Biochemist: What surface does this 76-residue minibinder cover on its target, 4'-phosphopantetheinyl transferase?

The target sequence is: MRDTVRLWILPAVLDPDELDRCRAVLDPAERARATALGHPSSRHRFTVAHGALRLLVGALVDAPPEDLAWTEGRYGKPTTTGPAAGLHTSLSYSGDLVAIAVSVGRTVGVDLQHPTPGRDPADLAARFFHPSEVRHVAAGGDLSTRQARFTRLWTRKEAVVKAAGVRLRPYLALPVHRGDVVAVGPAGPHRLTDVATSGAFRVAVALVGTAPYTVRCGTGRRLTDAVAVVASTSSRDHEGRPAVPGRSAHRHRTARRAGDGGAATGDEDSSIDRGP

The starting binder is: SLEELQKAVEVFIKTEPDEDLDRQIVNFLVEMSPDEAHKIFKKMAKKSKDKDRVAFVIFRYLLRTSADSEYFLKIV

In silico complex, binder last:
Amino acid sequence: MRDTVRLWILPAVLDPDELDRCRAVLDPAERARATALGHPSSRHRFTVAHGALRLLVGALVDAPPEDLAWTEGRYGKPTTTGPAAGLHTSLSYSGDLVAIAVSVGRTVGVDLQHPTPGRDPADLAARFFHPSEVRHVAAGGDLSTRQARFTRLWTRKEAVVKAAGVRLRPYLALPVHRGDVVAVGPAGPHRLTDVATSGAFRVAVALVGTAPYTVRCGTGRRLTDAVAVVASTSSRDHEGRPAVPGRSAHRHRTARRAGDGGAATGDEDSSIDRGP
Amino acid sequence: SLEELQKAVEVFIKTEPDEDLDRQIVNFLVEMSPDEAHKIFKKMAKKSKDKDRVAFVIFRYLLRTSADSEYFLKIV
């Protein structure tokens, strides 16, 4: 049984070469989804998030990223098939950051959120959250504390419903401010983890079940570096072979943390994990 | 573009909840002035049978703006 989540927090806006690499590995359905988004920045972030997921998972399982497949699973959450079968994935993007989580054997959810500059969230909590959470947010003495408390709660709610594969709306009032194990109705218990960050943004991870787990953050500030680290680690598992990233065998078919973390308005799309 | 927003709103009014669509609507609205966004939300609230869905889209909009929450929340 594996109780580890691999987590990458990477820039969501990439230079042309890295963007092209992400675009090249998308499947036709993902290309169509990207094209259907109305905002150019939405298309960019979508392409980066889904391309990065494919590149990282491909390196993890030593398979061509473009050959990875997800199918619609129970509760509508995508499930991996083929070379990545048995892996669970989740992605989230907000502003200039993307979060990618991978687990084995336990369904995972990840969420990344930036607080909104200048917004006091107490009224929003009062309208939608559990009364004990409303008190928790309101007890923040200054605006930045109330924003941090609210953003943490919001991020935790999103992560856990994504792990459970359910819609967020029925669970807005599910209390998530105390303890790490949260029952998501019929989907059962999930364990939440707050991920330490260097900025005002918040990241939460959730895994199905009650068992403790660790979150291993990947190294490398750039997507290319993060992928290279993964590939290099996988090659070392086969003593005597050159550490050369490349075509996985056959088929099987056959580096850290985010950037500066500044808040950005725009395309945030993280409440339901769509996979590729 | 405003044309893409209007198409998305028409689909919203006619369909079951779709979080991709709802988030896309918010992505357009946060780039508009608060008064223009307010007019769109009033249209959605008037024409949609799912008032809770409209309230949730307003909630997501307010999370991403500094707009006056009282002004918007009283739509629903």

Structural biologist: It covers a hydrophobic patch formed by the target's Leu124, Phe128, Phe150 and Trp154, along with nearby arginine-bearing loops and the region around His39. All structures and binding outcomes here are computed, not measured. Each variant is compared with the reference, the best design so far, which is initially the starting binder.

Biochemist: The binder's loop residue Asp50 forms a salt bridge with target Arg169. If D50E were built, would it be expected to beat the reference?

Structural biologist: Probably not; they'd be even. Glu50 keeps the charge but holds no steady contact, suggesting that this bridge contributes little.

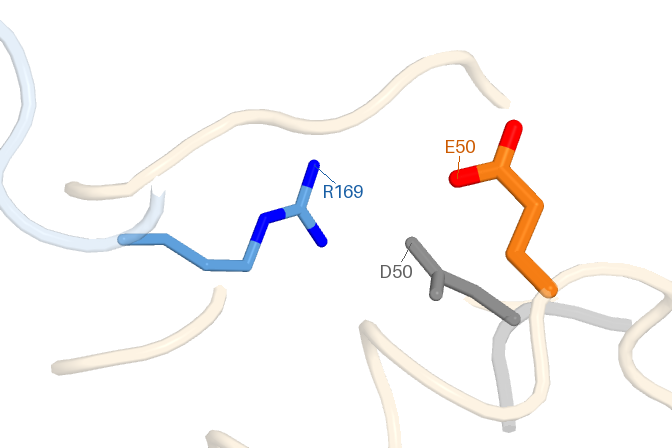
D50E is shown with target Arg169, with the old side chain gray, the new one orange and target residues blue. Throughout, dashed lines are the polar contacts of just the one model drawn; the description keeps to bonds found in a majority of the models.

Biochemist: Binder Arg53, in helix 4, grazes target Arg169, while loop residue Ser66 grazes target Pro117 and Arg119. Should we expect R53N+S66D to improve things?

Structural biologist: No, expect no meaningful change. Asn53 has no lasting contact and Asp66 only brushes target Arg119, so both positions seem peripheral.

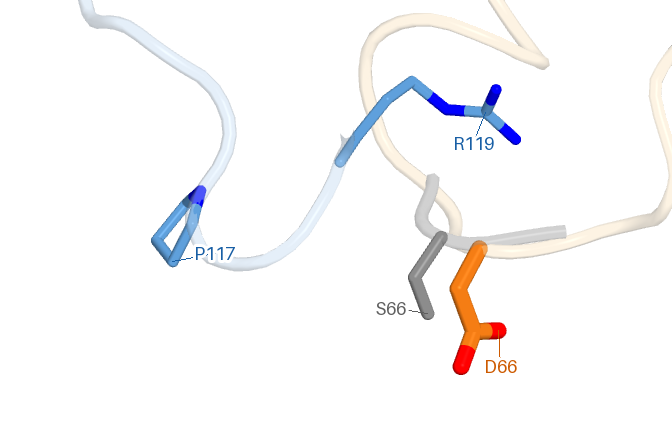
S66D is shown with target Pro117 and Arg119.

Biochemist: D50R reverses the charge that pairs with target Arg169. Is predicted binding up, down or flat?

Structural biologist: Flat. Arg50 finds no steady partner, and binder Arg23 also loses its salt bridge to target Asp269. Apparently neither bridge is essential.

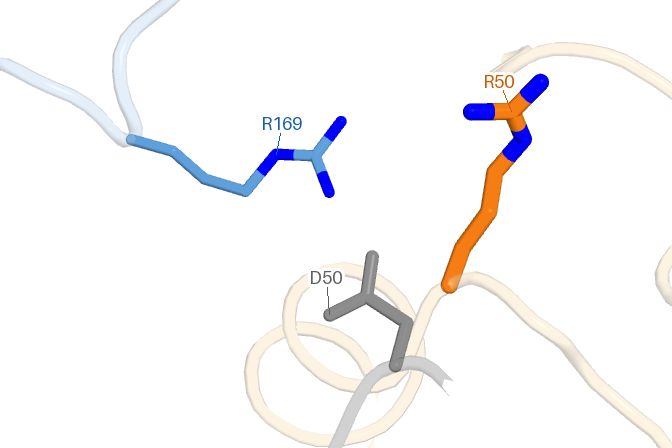
D50R is shown with target Arg169.

Biochemist: In the reference, Arg23 of helix 2 rests against target Asp269 and pairs with its charge. Frankly, is R23Q bad news for predicted binding?

Structural biologist: No, it's neutral news. Gln23 merely skims target Ser270 and Ser271, again suggesting a dispensable bridge.

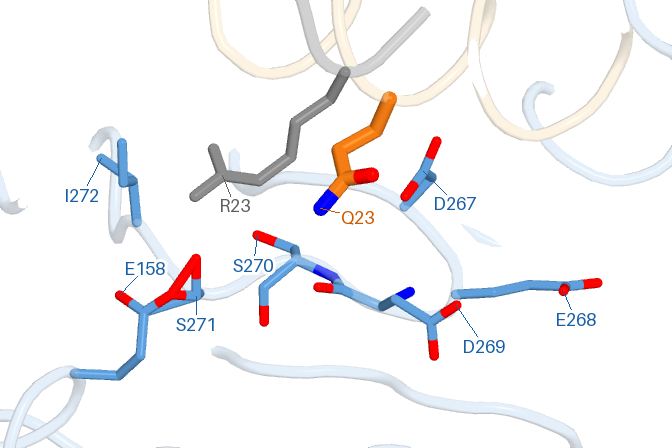
R23Q is shown with target Asp269, Ser270 and Ser271.

Biochemist: Glu19, in the same helix, hydrogen-bonds to target Ser271. Would an E19L variant be predicted to outdo the reference?

Structural biologist: Probably not; they'd tie. Leucine's side chain cannot make that bond and gains no stable contact instead, so the bond likely matters little.

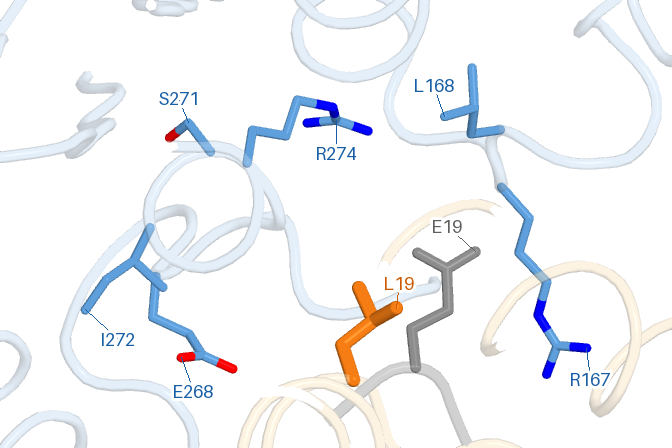
E19L is shown with target Ser271, Ile272 and Arg274.

Biochemist: Asn27, also in binder helix 2, hydrogen-bonds to target Asp267. If we introduced N27D, should we expect improvement?

Structural biologist: Yes, improvement is expected. The binder shifts, and Asp27 forms a salt bridge with target Arg45 and a hydrogen bond with Ser42. It also lies against target His39, bonding to it through its own backbone. A carboxylate plausibly suits this basic, polar patch better than a neutral amide. N27D joins the reference.

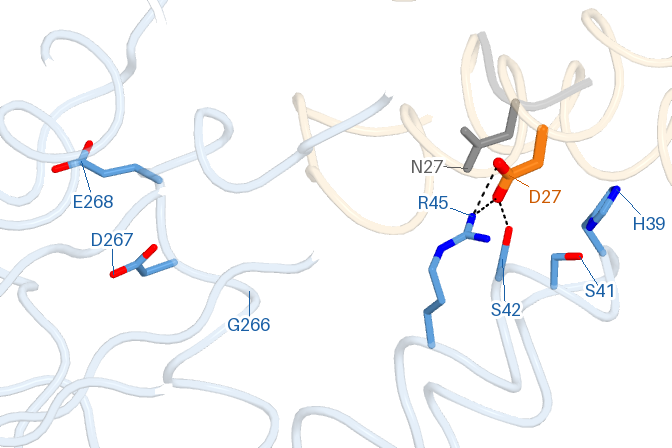
N27D is shown with target His39, Ser42, Arg45 and Asp267.

Biochemist: Phe59, in binder helix 4, nestles against target Leu124, Phe128, Phe150 and Trp154. Does F59L send predicted binding up or down, or leave it flat?

Structural biologist: Flat. Leucine loses target Phe150 but reaches the others, so a smaller hydrophobic side chain seems adequate. The reference is unchanged.

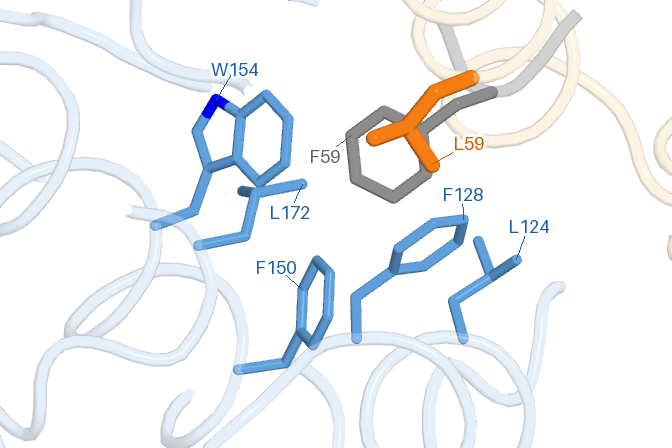
F59L is shown with target Leu124, Phe128, Phe150 and Trp154.

Biochemist: A turn along, binder Leu63 touches target Leu124, Phe150 and Trp154, and its backbone hydrogen-bonds to Thr116. Does L63M spell trouble?

Structural biologist: No, the prediction is neutral. Methionine keeps all but the contact with target Leu124, probably because it is similarly hydrophobic.

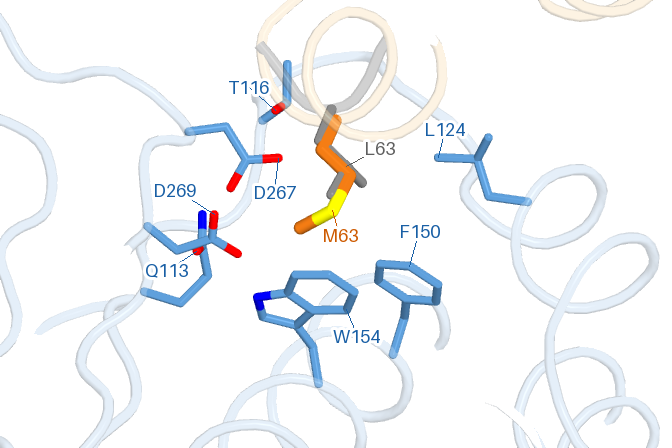
L63M is shown with target Thr116, Leu124, Phe150 and Trp154.

Biochemist: Binder Arg23 now leans on target Tyr93 and bonds to its backbone, but lies near the positive Arg45 and Arg274. Would R23D be expected to beat the reference?

Structural biologist: Probably not; they'd be level. Asp23 only grazes target Arg45, Ser271 and Ile272. Relief from repulsion may offset the lost tyrosine contacts.

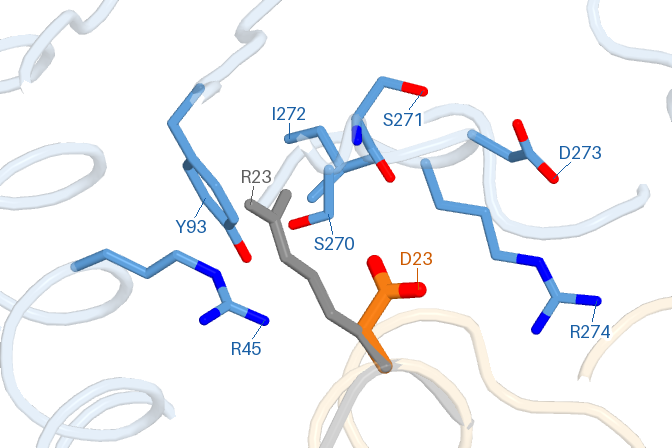
R23D is shown with target Arg45, Tyr93 and Arg274.

Biochemist: Phe56, in binder helix 4, lies against target Leu168, Arg169 and Leu172. Should we expect a gain from F56E?

Structural biologist: Yes, expect better binding. The pose moves, and Glu56 forms a salt bridge with target Arg167 while touching Leu168 and Arg169 and hydrogen-bonding to their backbone. That loop likely favors a carboxylate, which can accept bonds from backbone amides. Elsewhere, binder Asp50 pairs with target Arg167, and binder Gln24 settles against target His39 and Ser42. Binder Asp52 loses a bridge to target Arg169, and binder Phe59 leaves target Leu124 and Phe150. The reference becomes N27D+F56E.

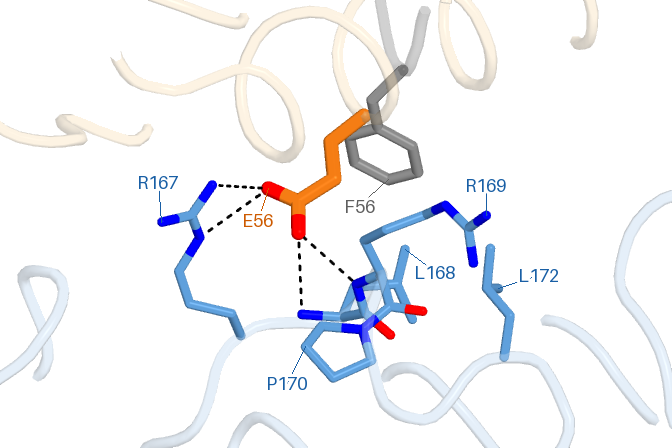
F56E is shown with target Arg167, Leu168, Arg169 and Leu172.

Biochemist: Arg60, in binder helix 4, pairs with target Glu158, and the backbone of loop residue Thr65 bonds to target Arg119. What is the prediction for R60T+T65Q: up, down or flat?

Structural biologist: Flat. Thr60 loses the salt bridge, while Gln65 keeps the backbone bond. New contacts, including binder Leu73 with target Leu124 and binder Val76 with target Phe128, may compensate, but the replacements' effects can't be separated.

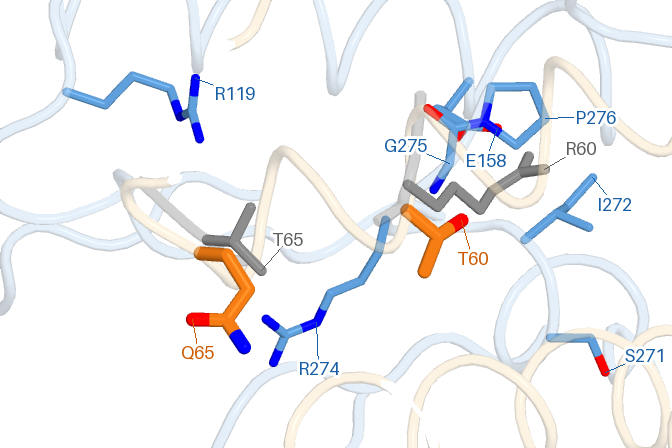
R60T+T65Q is shown with target Arg119 and Glu158.

Biochemist: The binder's loop residue Ser66 just skims target Pro117 and Arg119. Honestly, is S66P bad news?

Structural biologist: No, it's predicted to be neutral. Pro66 still brushes target Arg119, and the loop seems to tolerate its rigid ring.

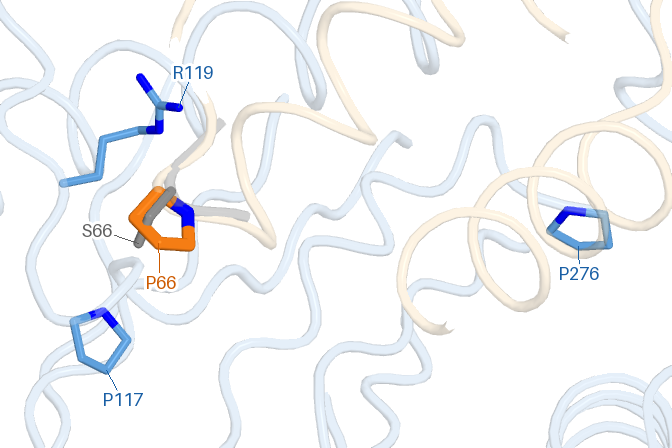
S66P is shown with target Pro117 and Arg119.

Biochemist: Arg64, in binder helix 4, sits near the like charge of target Arg45. If built, would R64L be expected to bind better?

Structural biologist: Probably not; it would match the reference. Leu64 removes that charge and makes only glancing contact with target Thr116. Any repulsion was perhaps mild.

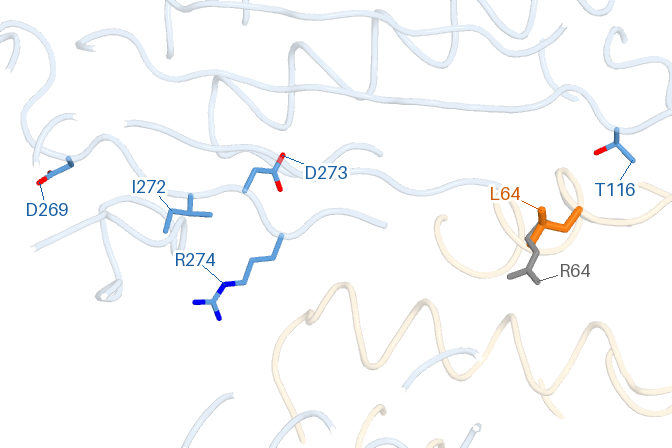
R64L is shown with target Thr116 and Arg274.

Biochemist: Ala55, also in that helix, hardly reaches target Arg169. Should we expect A55V to help?

Structural biologist: No, expect little difference. The pose shifts and Val55 meets target Phe128 and Arg169. However, binder Phe59 loses contact with target Arg169, and binder Leu73 loses its backbone bond to target Arg127, so gains and losses may cancel.

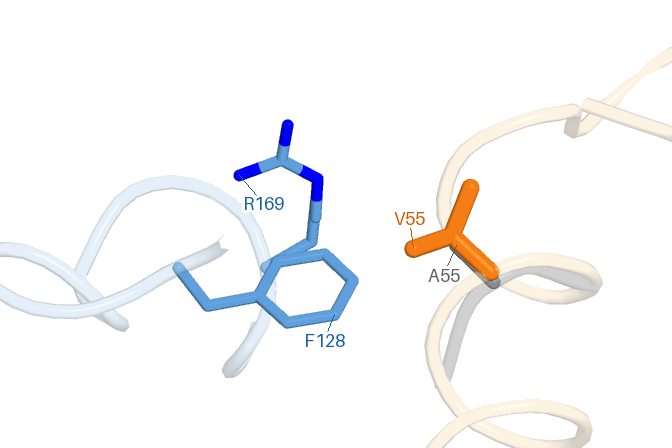
A55V is shown with target Phe128 and Arg169.

Biochemist: Glu70, in binder helix 5, grazes target Arg127. Up, down or flat for E70Y?

Structural biologist: Flat, by prediction. Tyrosine makes the same faint contact, so this position probably lies too far out to matter much.

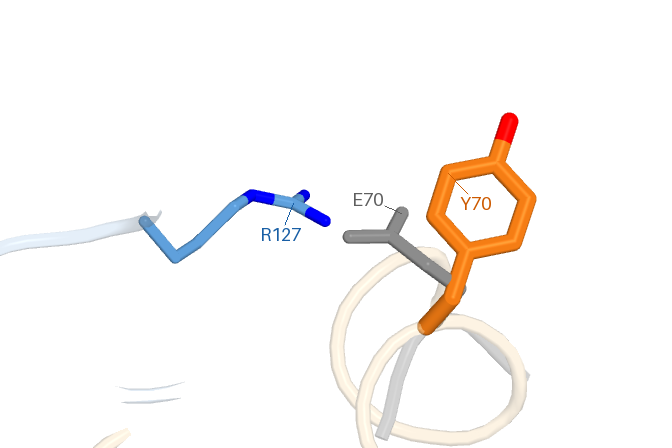
E70Y is shown with target Arg127.

Biochemist: Binder Ala55 still brushes target Arg169, while binder Phe59 contacts target Phe128, Trp154, Arg169 and Leu172. Is A55V+F59L bad news?

Structural biologist: No, good news: predicted binding rises, and both replacements are kept. Val55 rests against target Phe128 and Arg169, and binder Leu59 against target Phe128 and Trp154. Binder Leu62 trades target Leu124 for Arg119, and binder Leu73 again loses its backbone bond.

Positions 55 and 59 are a helical turn apart, so shrinking one side chain may make room for enlarging the other. Neither helps alone, but the F59L comparison uses a reference without Glu56, so their dependence on each other is uncertain.

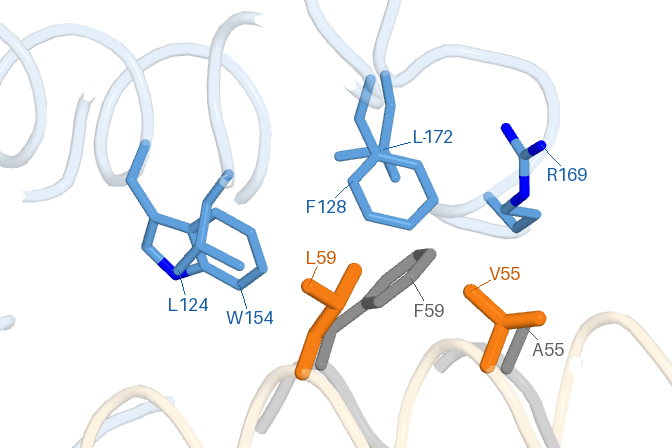
A55V+F59L is shown with target Phe128, Trp154, Arg169 and Leu172.

Biochemist: Which design ranks best overall?

Structural biologist: N27D+A55V+F56E+F59L, which is predicted to bind far better than the start and has a confidently modelled interface.

Its sequence is: SLEELQKAVEVFIKTEPDEDLDRQIVDFLVEMSPDEAHKIFKKMAKKSKDKDRVVEVILRYLLRTSADSEYFLKIV

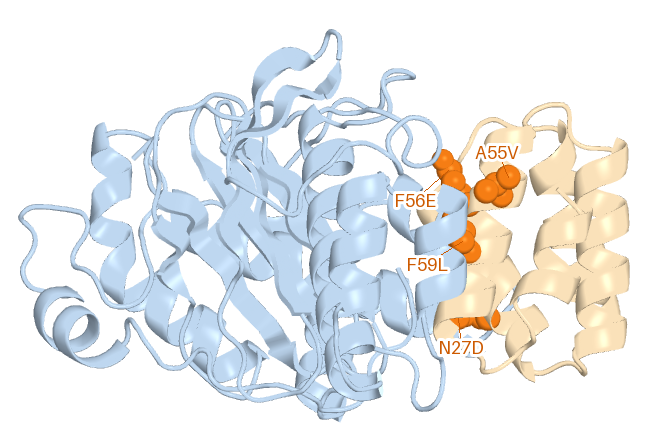
The whole final complex has the target pale blue and the binder pale orange, with side chains that differ from the start as orange spheres.

Biochemist: So what does this target want from a binder?

Structural biologist: The predictions favor a hydrophobic center flanked by well-placed carboxylates. Binder Asp27 suits target His39, Ser42 and Arg45, while binder Glu56 suits target Arg167 and the adjoining backbone. For the target's aromatic Phe128, Phe150 and Trp154, they favor medium-sized aliphatic side chains: binder Val55 together with Leu59, plus leucine or methionine at 63.

The final model also has binder Asp20 pairing with target Arg33, binder Gln24, Phe28 and Glu31 around target His39, and the binder's backbone at 62, 65 and 67 bonding to target Arg119, although no variant isolates those contributions.

Avoid reverting to asparagine at 27 or phenylalanine at 56, and avoid assuming that every salt bridge or added hydrophobic contact pays. The replacements at binder positions 19, 23, 50, 53, 60, 64, 65, 66 and 70 leave predicted binding about where it is.